# Mutating a nanobody against an acyl carrier protein

The target was an acyl carrier protein from Lentisphaerota, a member of the family of small helical proteins that carry growing fatty acid chains between enzymes.

Target sequence: MTREEIMEAVNATFVEMLEVPREELSPEKEIFKDLGLDSLDMVDLMIGLQRRFGVSLRQNEEIRKIVTLGDVYDFFVKMEAKMREQGIDTSKGLGAAAQEMEKKTESPGNPPDNPA

The binder was a nanobody, a single antibody domain of 122 residues.

Starting sequence: QVQLVETGGGLVQAGGSLRLSCAASGNISIFAGMGWYRQAPGKQRELVAAILSRGKLIYADSVQGRFTISRDNAKNAVYLQMNSLTPEDTAVYFCNAIRLLGSGLVDYVEYWGQGTQVTVSS

In silico complex, binder last:
Amino acid sequence: MTREEIMEAVNATFVEMLEVPREELSPEKEIFKDLGLDSLDMVDLMIGLQRRFGVSLRQNEEIRKIVTLGDVYDFFVKMEAKMREQGIDTSKGLGAAAQEMEKKTESPGNPPDNPA
Amino acid sequence: QVQLVETGGGLVQAGGSLRLSCAASGNISIFAGMGWYRQAPGKQRELVAAILSRGKLIYADSVQGRFTISRDNAKNAVYLQMNSLTPEDTAVYFCNAIRLLGSGLVDYVEYWGQGTQVTVSS
Repeated sequence: MTREEIMEAVNATFVEMLEVPREELSPEKEIFKDLGLDSLDMVDLMIGLQRRFGVSLRQNEEIRKIVTLGDVYDFFVKMEAKMREQGIDTSKGLGAAAQEMEKKTESPGNPPDNPA
Repeated sequence: QVQLVETGGGLVQAGGSLRLSCAASGNISIFAGMGWYRQAPGKQRELVAAILSRGKLIYADSVQGRFTISRDNAKNAVYLQMNSLTPEDTAVYFCNAIRLLGSGLVDYVEYWGQGTQVTVSS
């Protein structure tokens, strides 16, 4: 995915899920302060972004650092860049790329289990 | 303490249907969001369907039109009706609920069930 595709997907989520007018969306906008979203909206946004990109965002500590819309863009751009650094094709979306990463890394996703 | 228990999983032929249930030990009205996730072997856990804080329903693209999420406050339960099942739907299905703790961006806690296996044979 290109940066422009990522930005469009994020903006579409804000418009469709939270009914934020498209013209209010710019990178410097603070999600709480400038876009007027509350904590219920943030739960909805997180779920909507997971659906839109087909990736898990749960238990990701970098999400705690997000303040602006630009931070959301940068978060997904960094995710895409890390996948490309590992030789994974992201042109068909981050969800497909995330599944390919899971196949390459044997440990993360295995539950800690002790067969007796 | 909130406990979520999934039931309704099993083995079904392709084209068949299953209904998953998630029983909560508390009043489900306390949750800002509830949903179903699934995880196939060697894959990330992915969203299947959710009921958002304002009651809007969302679905993964791969299940849109085939799956229906609902809740029944009188039975304190959330359901996932799964129709037209294919082998690609084979996974462990997890119930999830989100409770707000405060007004901050990350002031919430998640609850997960233990999961129920769904296996769709060709």

The site centred on the target's helical stretch from S39 to R51, together with nearby side chains such as M17, F32, R58 and R64. It offered acidic residues (D41, D44), hydrophobic surface (V43, M46, I47) and exposed arginines, which the nanobody met with CDR2, CDR3 and part of its framework. Residues are numbered sequentially along each chain, not by an antibody scheme.

Every structure and every change in binding described here was computed, and none was measured. Each mutant was built from the working design, the best one found up to that point, and compared with it.

## G104F

G104F was predicted to be harmless but brought no gain. The binder's G104, in CDR3, lay at the fringe of the interface and only grazed the target's F32 and S39. The phenylalanine still just brushed S39 and made no contact with F32. A large hydrophobic ring generally pays off only when it has a surface to lie against, and this one apparently found none. The glycine stayed.

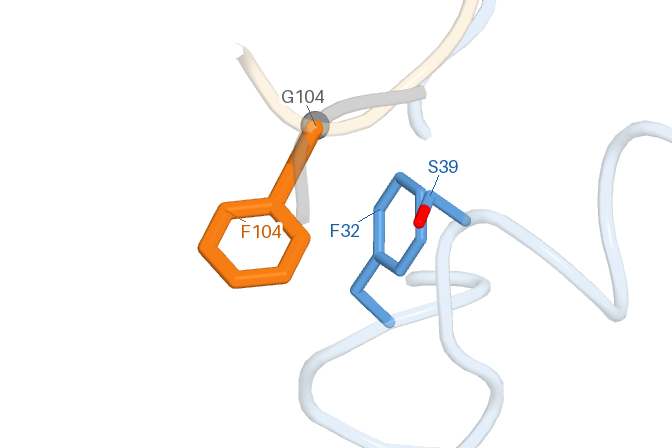
Close-up of G104F near the target's F32 and S39, with the old side chain in gray, the new one in orange and target residues in blue. Only one of the repeated predictions is pictured each time, with dashes for its possible hydrogen bonds; some don't hold up in repeat predictions, and the text doesn't count them.

## I58L

With I58L, the nanobody was predicted to bind better. This CDR2 position rested against the target's M17, I47 and R51, and leucine kept the same partners. Leucine has the same size as isoleucine but branches one carbon farther from the backbone, so it may have fitted this largely hydrophobic patch more comfortably, although the contacts alone did not explain the gain. The mutant became the working design.

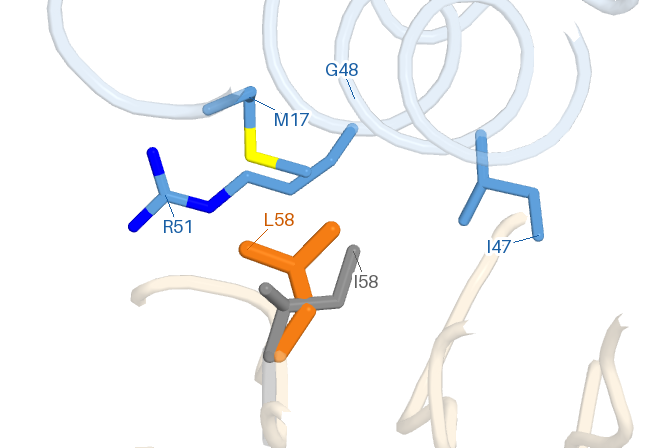
Close-up of I58L with the target's M17, I47, G48 and R51.

## V106T

V106T left predicted binding about where it was. In CDR3, valine lay against the target's I63 and R64, and threonine did likewise. The two side chains have nearly the same shape, with a hydroxyl in place of a methyl, which suggested that this spot could accept some polarity. V106 was retained.

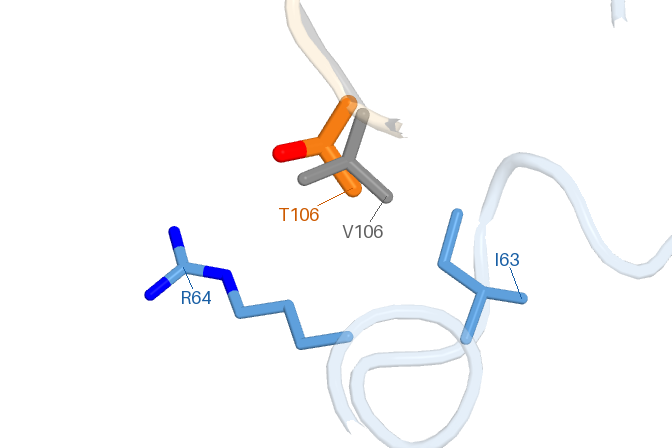
Close-up of V106T beside the target's I63 and R64.

## S53Y+R54K

The pair S53Y+R54K was predicted to be very harmful. In CDR2, S53 had touched the target's L40 and hydrogen-bonded to D44 through both its side chain and its backbone, while R54 formed salt bridges with the target's D38, D41 and D44. The mutant could not be placed reliably on the target.

Tyrosine may have been too large for the serine's niche. Lysine keeps the positive charge but lacks arginine's broad guanidinium group, which is well suited to bridging several carboxylates. Either change could have been responsible, and neither was kept.

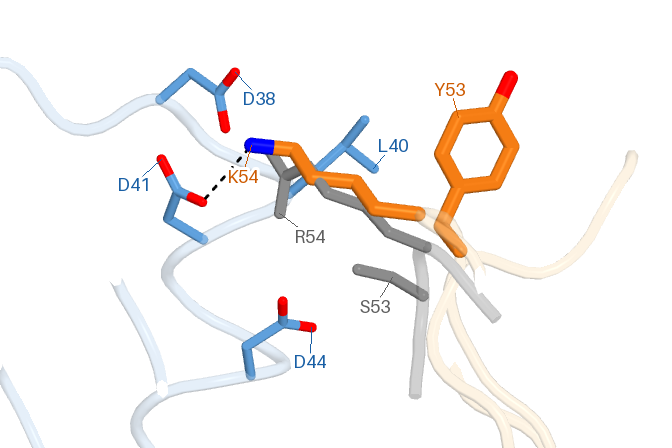
Close-up of S53Y+R54K with the target's D38, L40, D41 and D44.

## Y59R

The Y59R mutant was predicted to bind worse. Y59, in CDR2, had used its backbone to hydrogen-bond to the target's R51, whereas arginine held no consistent contact. A positive charge so near R51 may have disturbed that bond. Elsewhere, the binder's V109 picked up the target's P115, and its Y111 picked up N114 and P115, but these contacts with the target's tail did not make up the difference. The mutation was dropped.

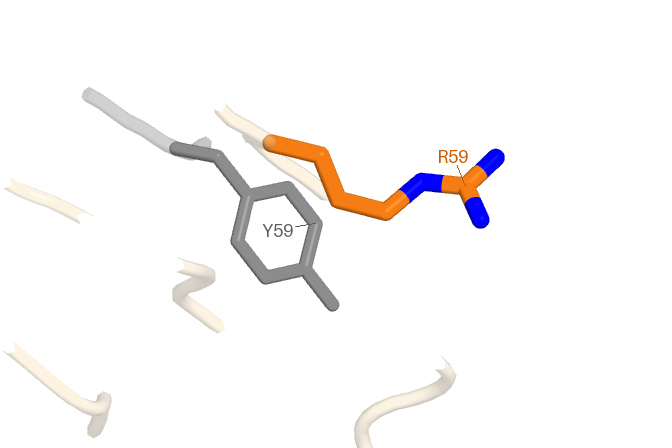
Close-up of Y59R, with no target residue near enough to be drawn.

## L100W

Predicted binding fell sharply with L100W. The CDR3 leucine had sat against the target's S39 and L40, at the start of the central helix. With tryptophan, no trustworthy model of the complex emerged, perhaps because the rigid double ring could not fit where leucine had. L100 stayed.

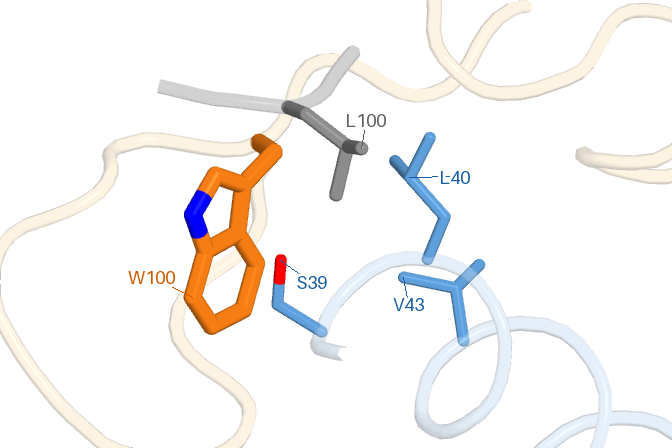
Close-up of L100W with the target's S39, L40 and V43.

## S53R+Y108E

S53R+Y108E was predicted to bind far worse. The mutations replaced the serine that bonded to the target's D44 and the CDR3 tyrosine that lay on the target's M46 and R58, and the binding arrangement became uncertain.

On charge alone, arginine near D44 and glutamate near R58 might look attractive. However, arginine needs much more room than serine, and glutamate cannot cover a methionine as an aromatic ring does. Their separate effects were unknown, and both were discarded.

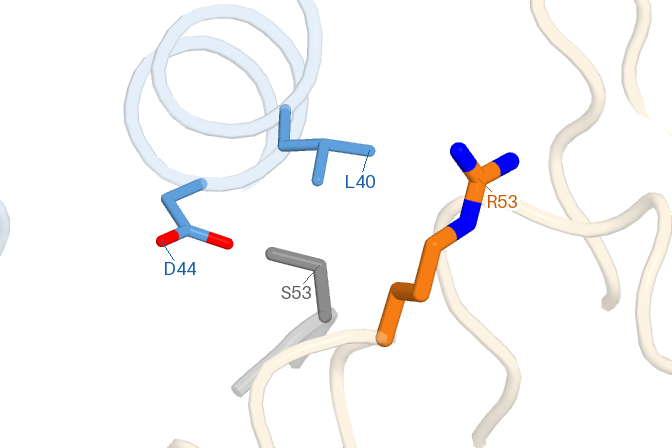
Close-up of S53R, from S53R+Y108E, with the target's L40 and D44.

## A32S+A50S

Together, A32S+A50S were predicted to be strongly harmful. A32 in CDR1 had rested on the target's V43, but serine only skimmed L40 and V43. Position 50, in CDR2, had marginal contact with the target's I47 both before and after. The binder's I98 also lost its contact with the target's R58, while Q1, V109 and Y111 gained contacts with the target's tail.

Hydroxyl groups beside hydrophobic surface can be costly when they have no hydrogen-bond partner. That may have been the problem here, though it could not be assigned to either serine. Both alanines remained.

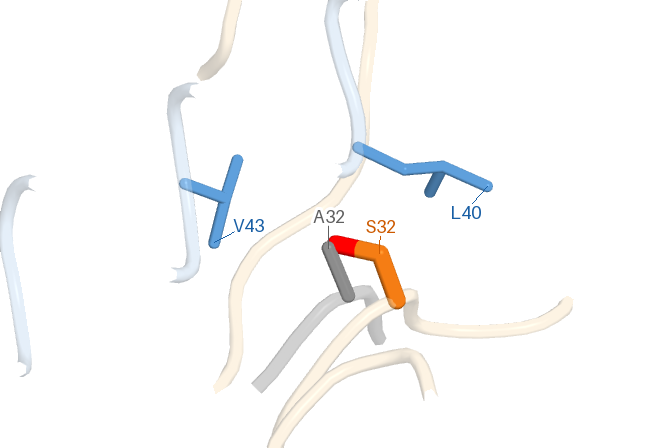
Close-up of A32S, from A32S+A50S, with the target's L40 and V43.

## K56R

K56R was predicted to be neutral. The CDR2 lysine donated a hydrogen bond to the backbone of the target's E16. Arginine kept it, added a bond to the backbone of M17 and leaned against that methionine. Such additions may be worth little where water competes for the same groups, and the working design kept K56.

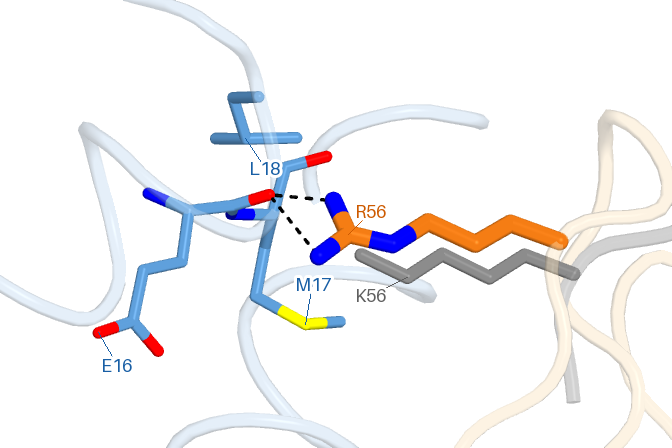
Close-up of K56R with the target's E16, M17 and L18.

## V106I

For V106I, the prediction was essentially unchanged binding. Isoleucine preserved valine's contacts with the target's I63 and R64, reached M46 and made a backbone hydrogen bond to R64. The binder's S53 also gained a bond to the backbone of the target's L40. The extra contacts did not translate into an advantage, so valine stayed. With threonine also tolerated, position 106 seemed to accept any of the β-branched side chains.

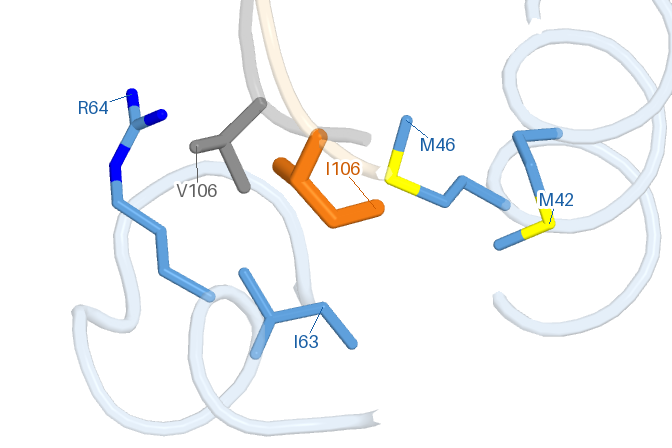
Close-up of V106I with the target's M42, M46, I63 and R64.

## L52E

A large loss of binding was predicted for L52E. The CDR2 leucine had nestled among the target's M17, D44 and I47, and the glutamate mutant had no dependable position on the target. The mutation probably did double damage, removing hydrophobic cover from M17 and I47 while bringing a negative charge up to D44. It was not carried forward.

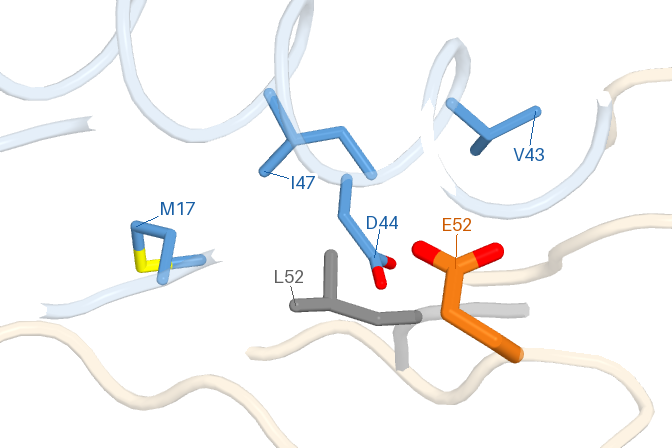
Close-up of L52E with the target's M17, V43, D44 and I47.

## S53D+R54K

The S53D+R54K mutant was predicted to bind much worse. The original serine and arginine had been tied to the target's D38, L40, D41 and D44, but the modelled docking of the mutant was unreliable. Aspartate is fairly small, yet its charge would be expected to repel this acidic cluster, and lysine may again have been a poor substitute for arginine. Neither position was ever mutated alone, so the blame could not be divided. S53 and R54 were kept.

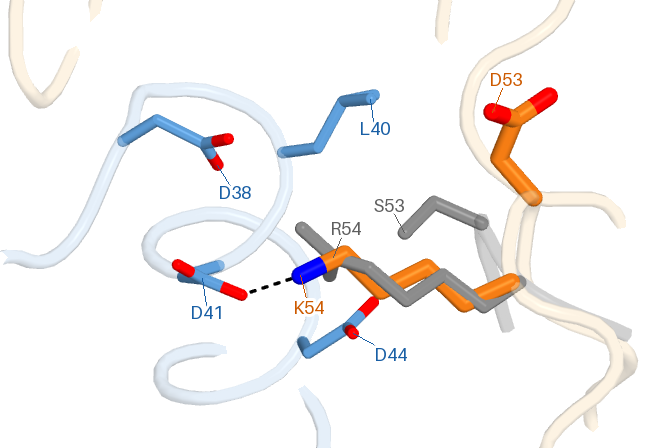
Close-up of S53D+R54K with the target's D38, L40, D41 and D44.

## Y59D+E110D

Y59D+E110D was predicted to be helpful. In CDR2, D59 maintained the backbone hydrogen bond that tyrosine had made to the target's R51. In CDR3, D110 lay against the target's R58 and formed a salt bridge with it, as glutamate had. The new feature was a hydrogen bond from the binder's N96 to the same arginine.

The shorter acid may have held R58 where N96 could reach it, although this mutant alone could not show which mutation mattered. Both entered the working design.

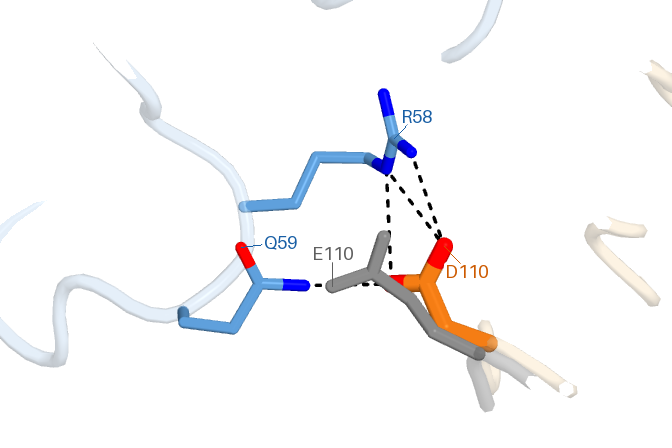
Close-up of E110D, from Y59D+E110D, with the target's R58 and Q59.

## D110R

Reversing the charge with D110R was predicted to be severely harmful. The salt bridge to the target's R58 disappeared, and the new arginine hydrogen-bonded to the target's Q50 instead. The binder's Y37, N96 and I98 all lost their hold on R58 as well, and a new contact between the binder's R45 and the target's N110 did not compensate. The acid at position 110 therefore seemed to organize a whole network around R58, and D110 stayed.

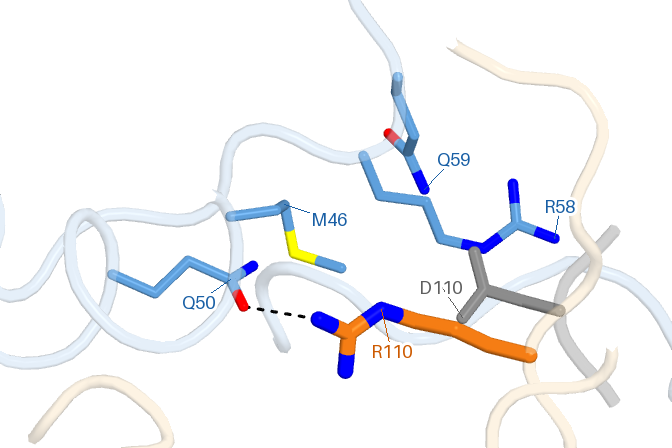
Close-up of D110R with the target's M46, Q50, R58 and Q59.

## D59Y

The reversion D59Y made no appreciable difference to predicted binding. Both residues formed the same backbone hydrogen bond to the target's R51. Because this mutant retained D110, the result pointed to E110D as the likely source of the earlier gain. Position 59 accepted aromatic and acidic side chains, and of those tried only the positively charged arginine had fared worse. The working design kept D59.

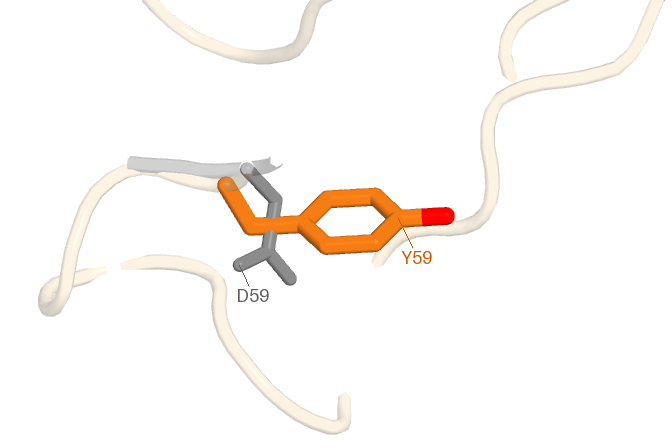
Close-up of D59Y, with no target residue within drawing range.

## Y108F

Y108F was predicted to improve binding. The CDR3 tyrosine had lain against the target's R58 and hydrogen-bonded to its backbone. Phenylalanine gave up that bond but contacted V43 and M46 as well as R58. Along the same loop, the backbones of S103 and G104 gained hydrogen bonds to the target's S39, and L105 reached the target's V67.

Losing the hydroxyl may have freed the ring to settle onto hydrophobic surface and let the loop seat more closely. The mutant became the working design.

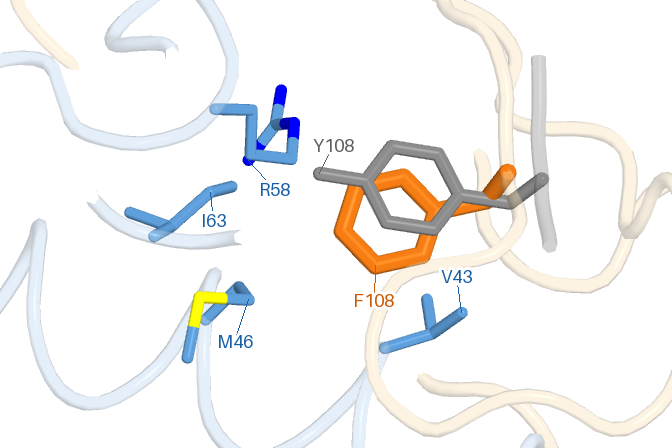
Close-up of Y108F with the target's V43, M46, R58 and I63.

## The resulting design

The best design overall carried I58L+Y59D+Y108F+E110D. It was predicted to bind far better than the starting nanobody, and its interface was modelled with confidence.

Final sequence: QVQLVETGGGLVQAGGSLRLSCAASGNISIFAGMGWYRQAPGKQRELVAAILSRGKLLDADSVQGRFTISRDNAKNAVYLQMNSLTPEDTAVYFCNAIRLLGSGLVDFVDYWGQGTQVTVSS

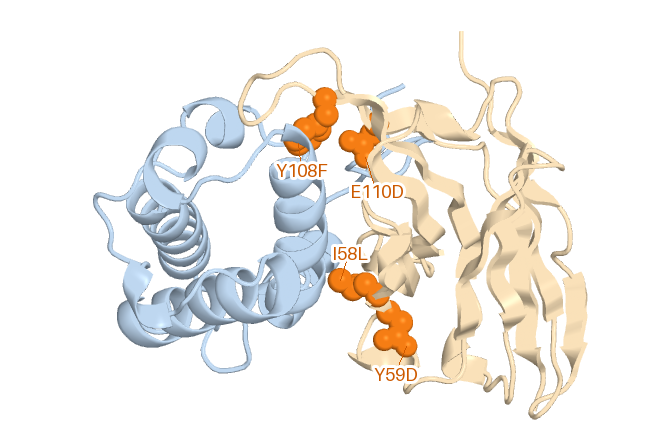
The whole final complex, with the target in pale blue, the binder in pale orange and the side chains that differ from the start as orange spheres.

## What this target wants from a binder

The predictions favored hydrophobic side chains of the right size along the target's central helix. On the binder, that meant leucines at 52 and 58 against the patch around the target's M17, leucine at 100 on S39 and L40, and phenylalanine at 108 over V43 and M46. The binder's A32, I98 and L105 completed this surface, though none was varied alone.

Around that core, the predictions favored matching the target's charges. The binder's small S53 and positive R54 served the acidic cluster of D38, D41 and D44. An acid at binder position 110, apparently best as aspartate, held the target's R58 with support from Y37, N96 and I98. The target's R51 was met by the binder's D61 and the backbone of residue 59. Binder positions 56, 104 and 106 tolerated the changes tried without any predicted gain.

The changes to avoid, by these predictions, were an acid at 52, arginine at 59 or 110, tryptophan at 100, the paired serines at 32 and 50, and the combinations that replaced S53 along with R54 or Y108. Extra contacts, especially with the target's tail, were a poor guide to improvement. The predicted gains came with subtle changes of shape or polarity at positions already touching the target.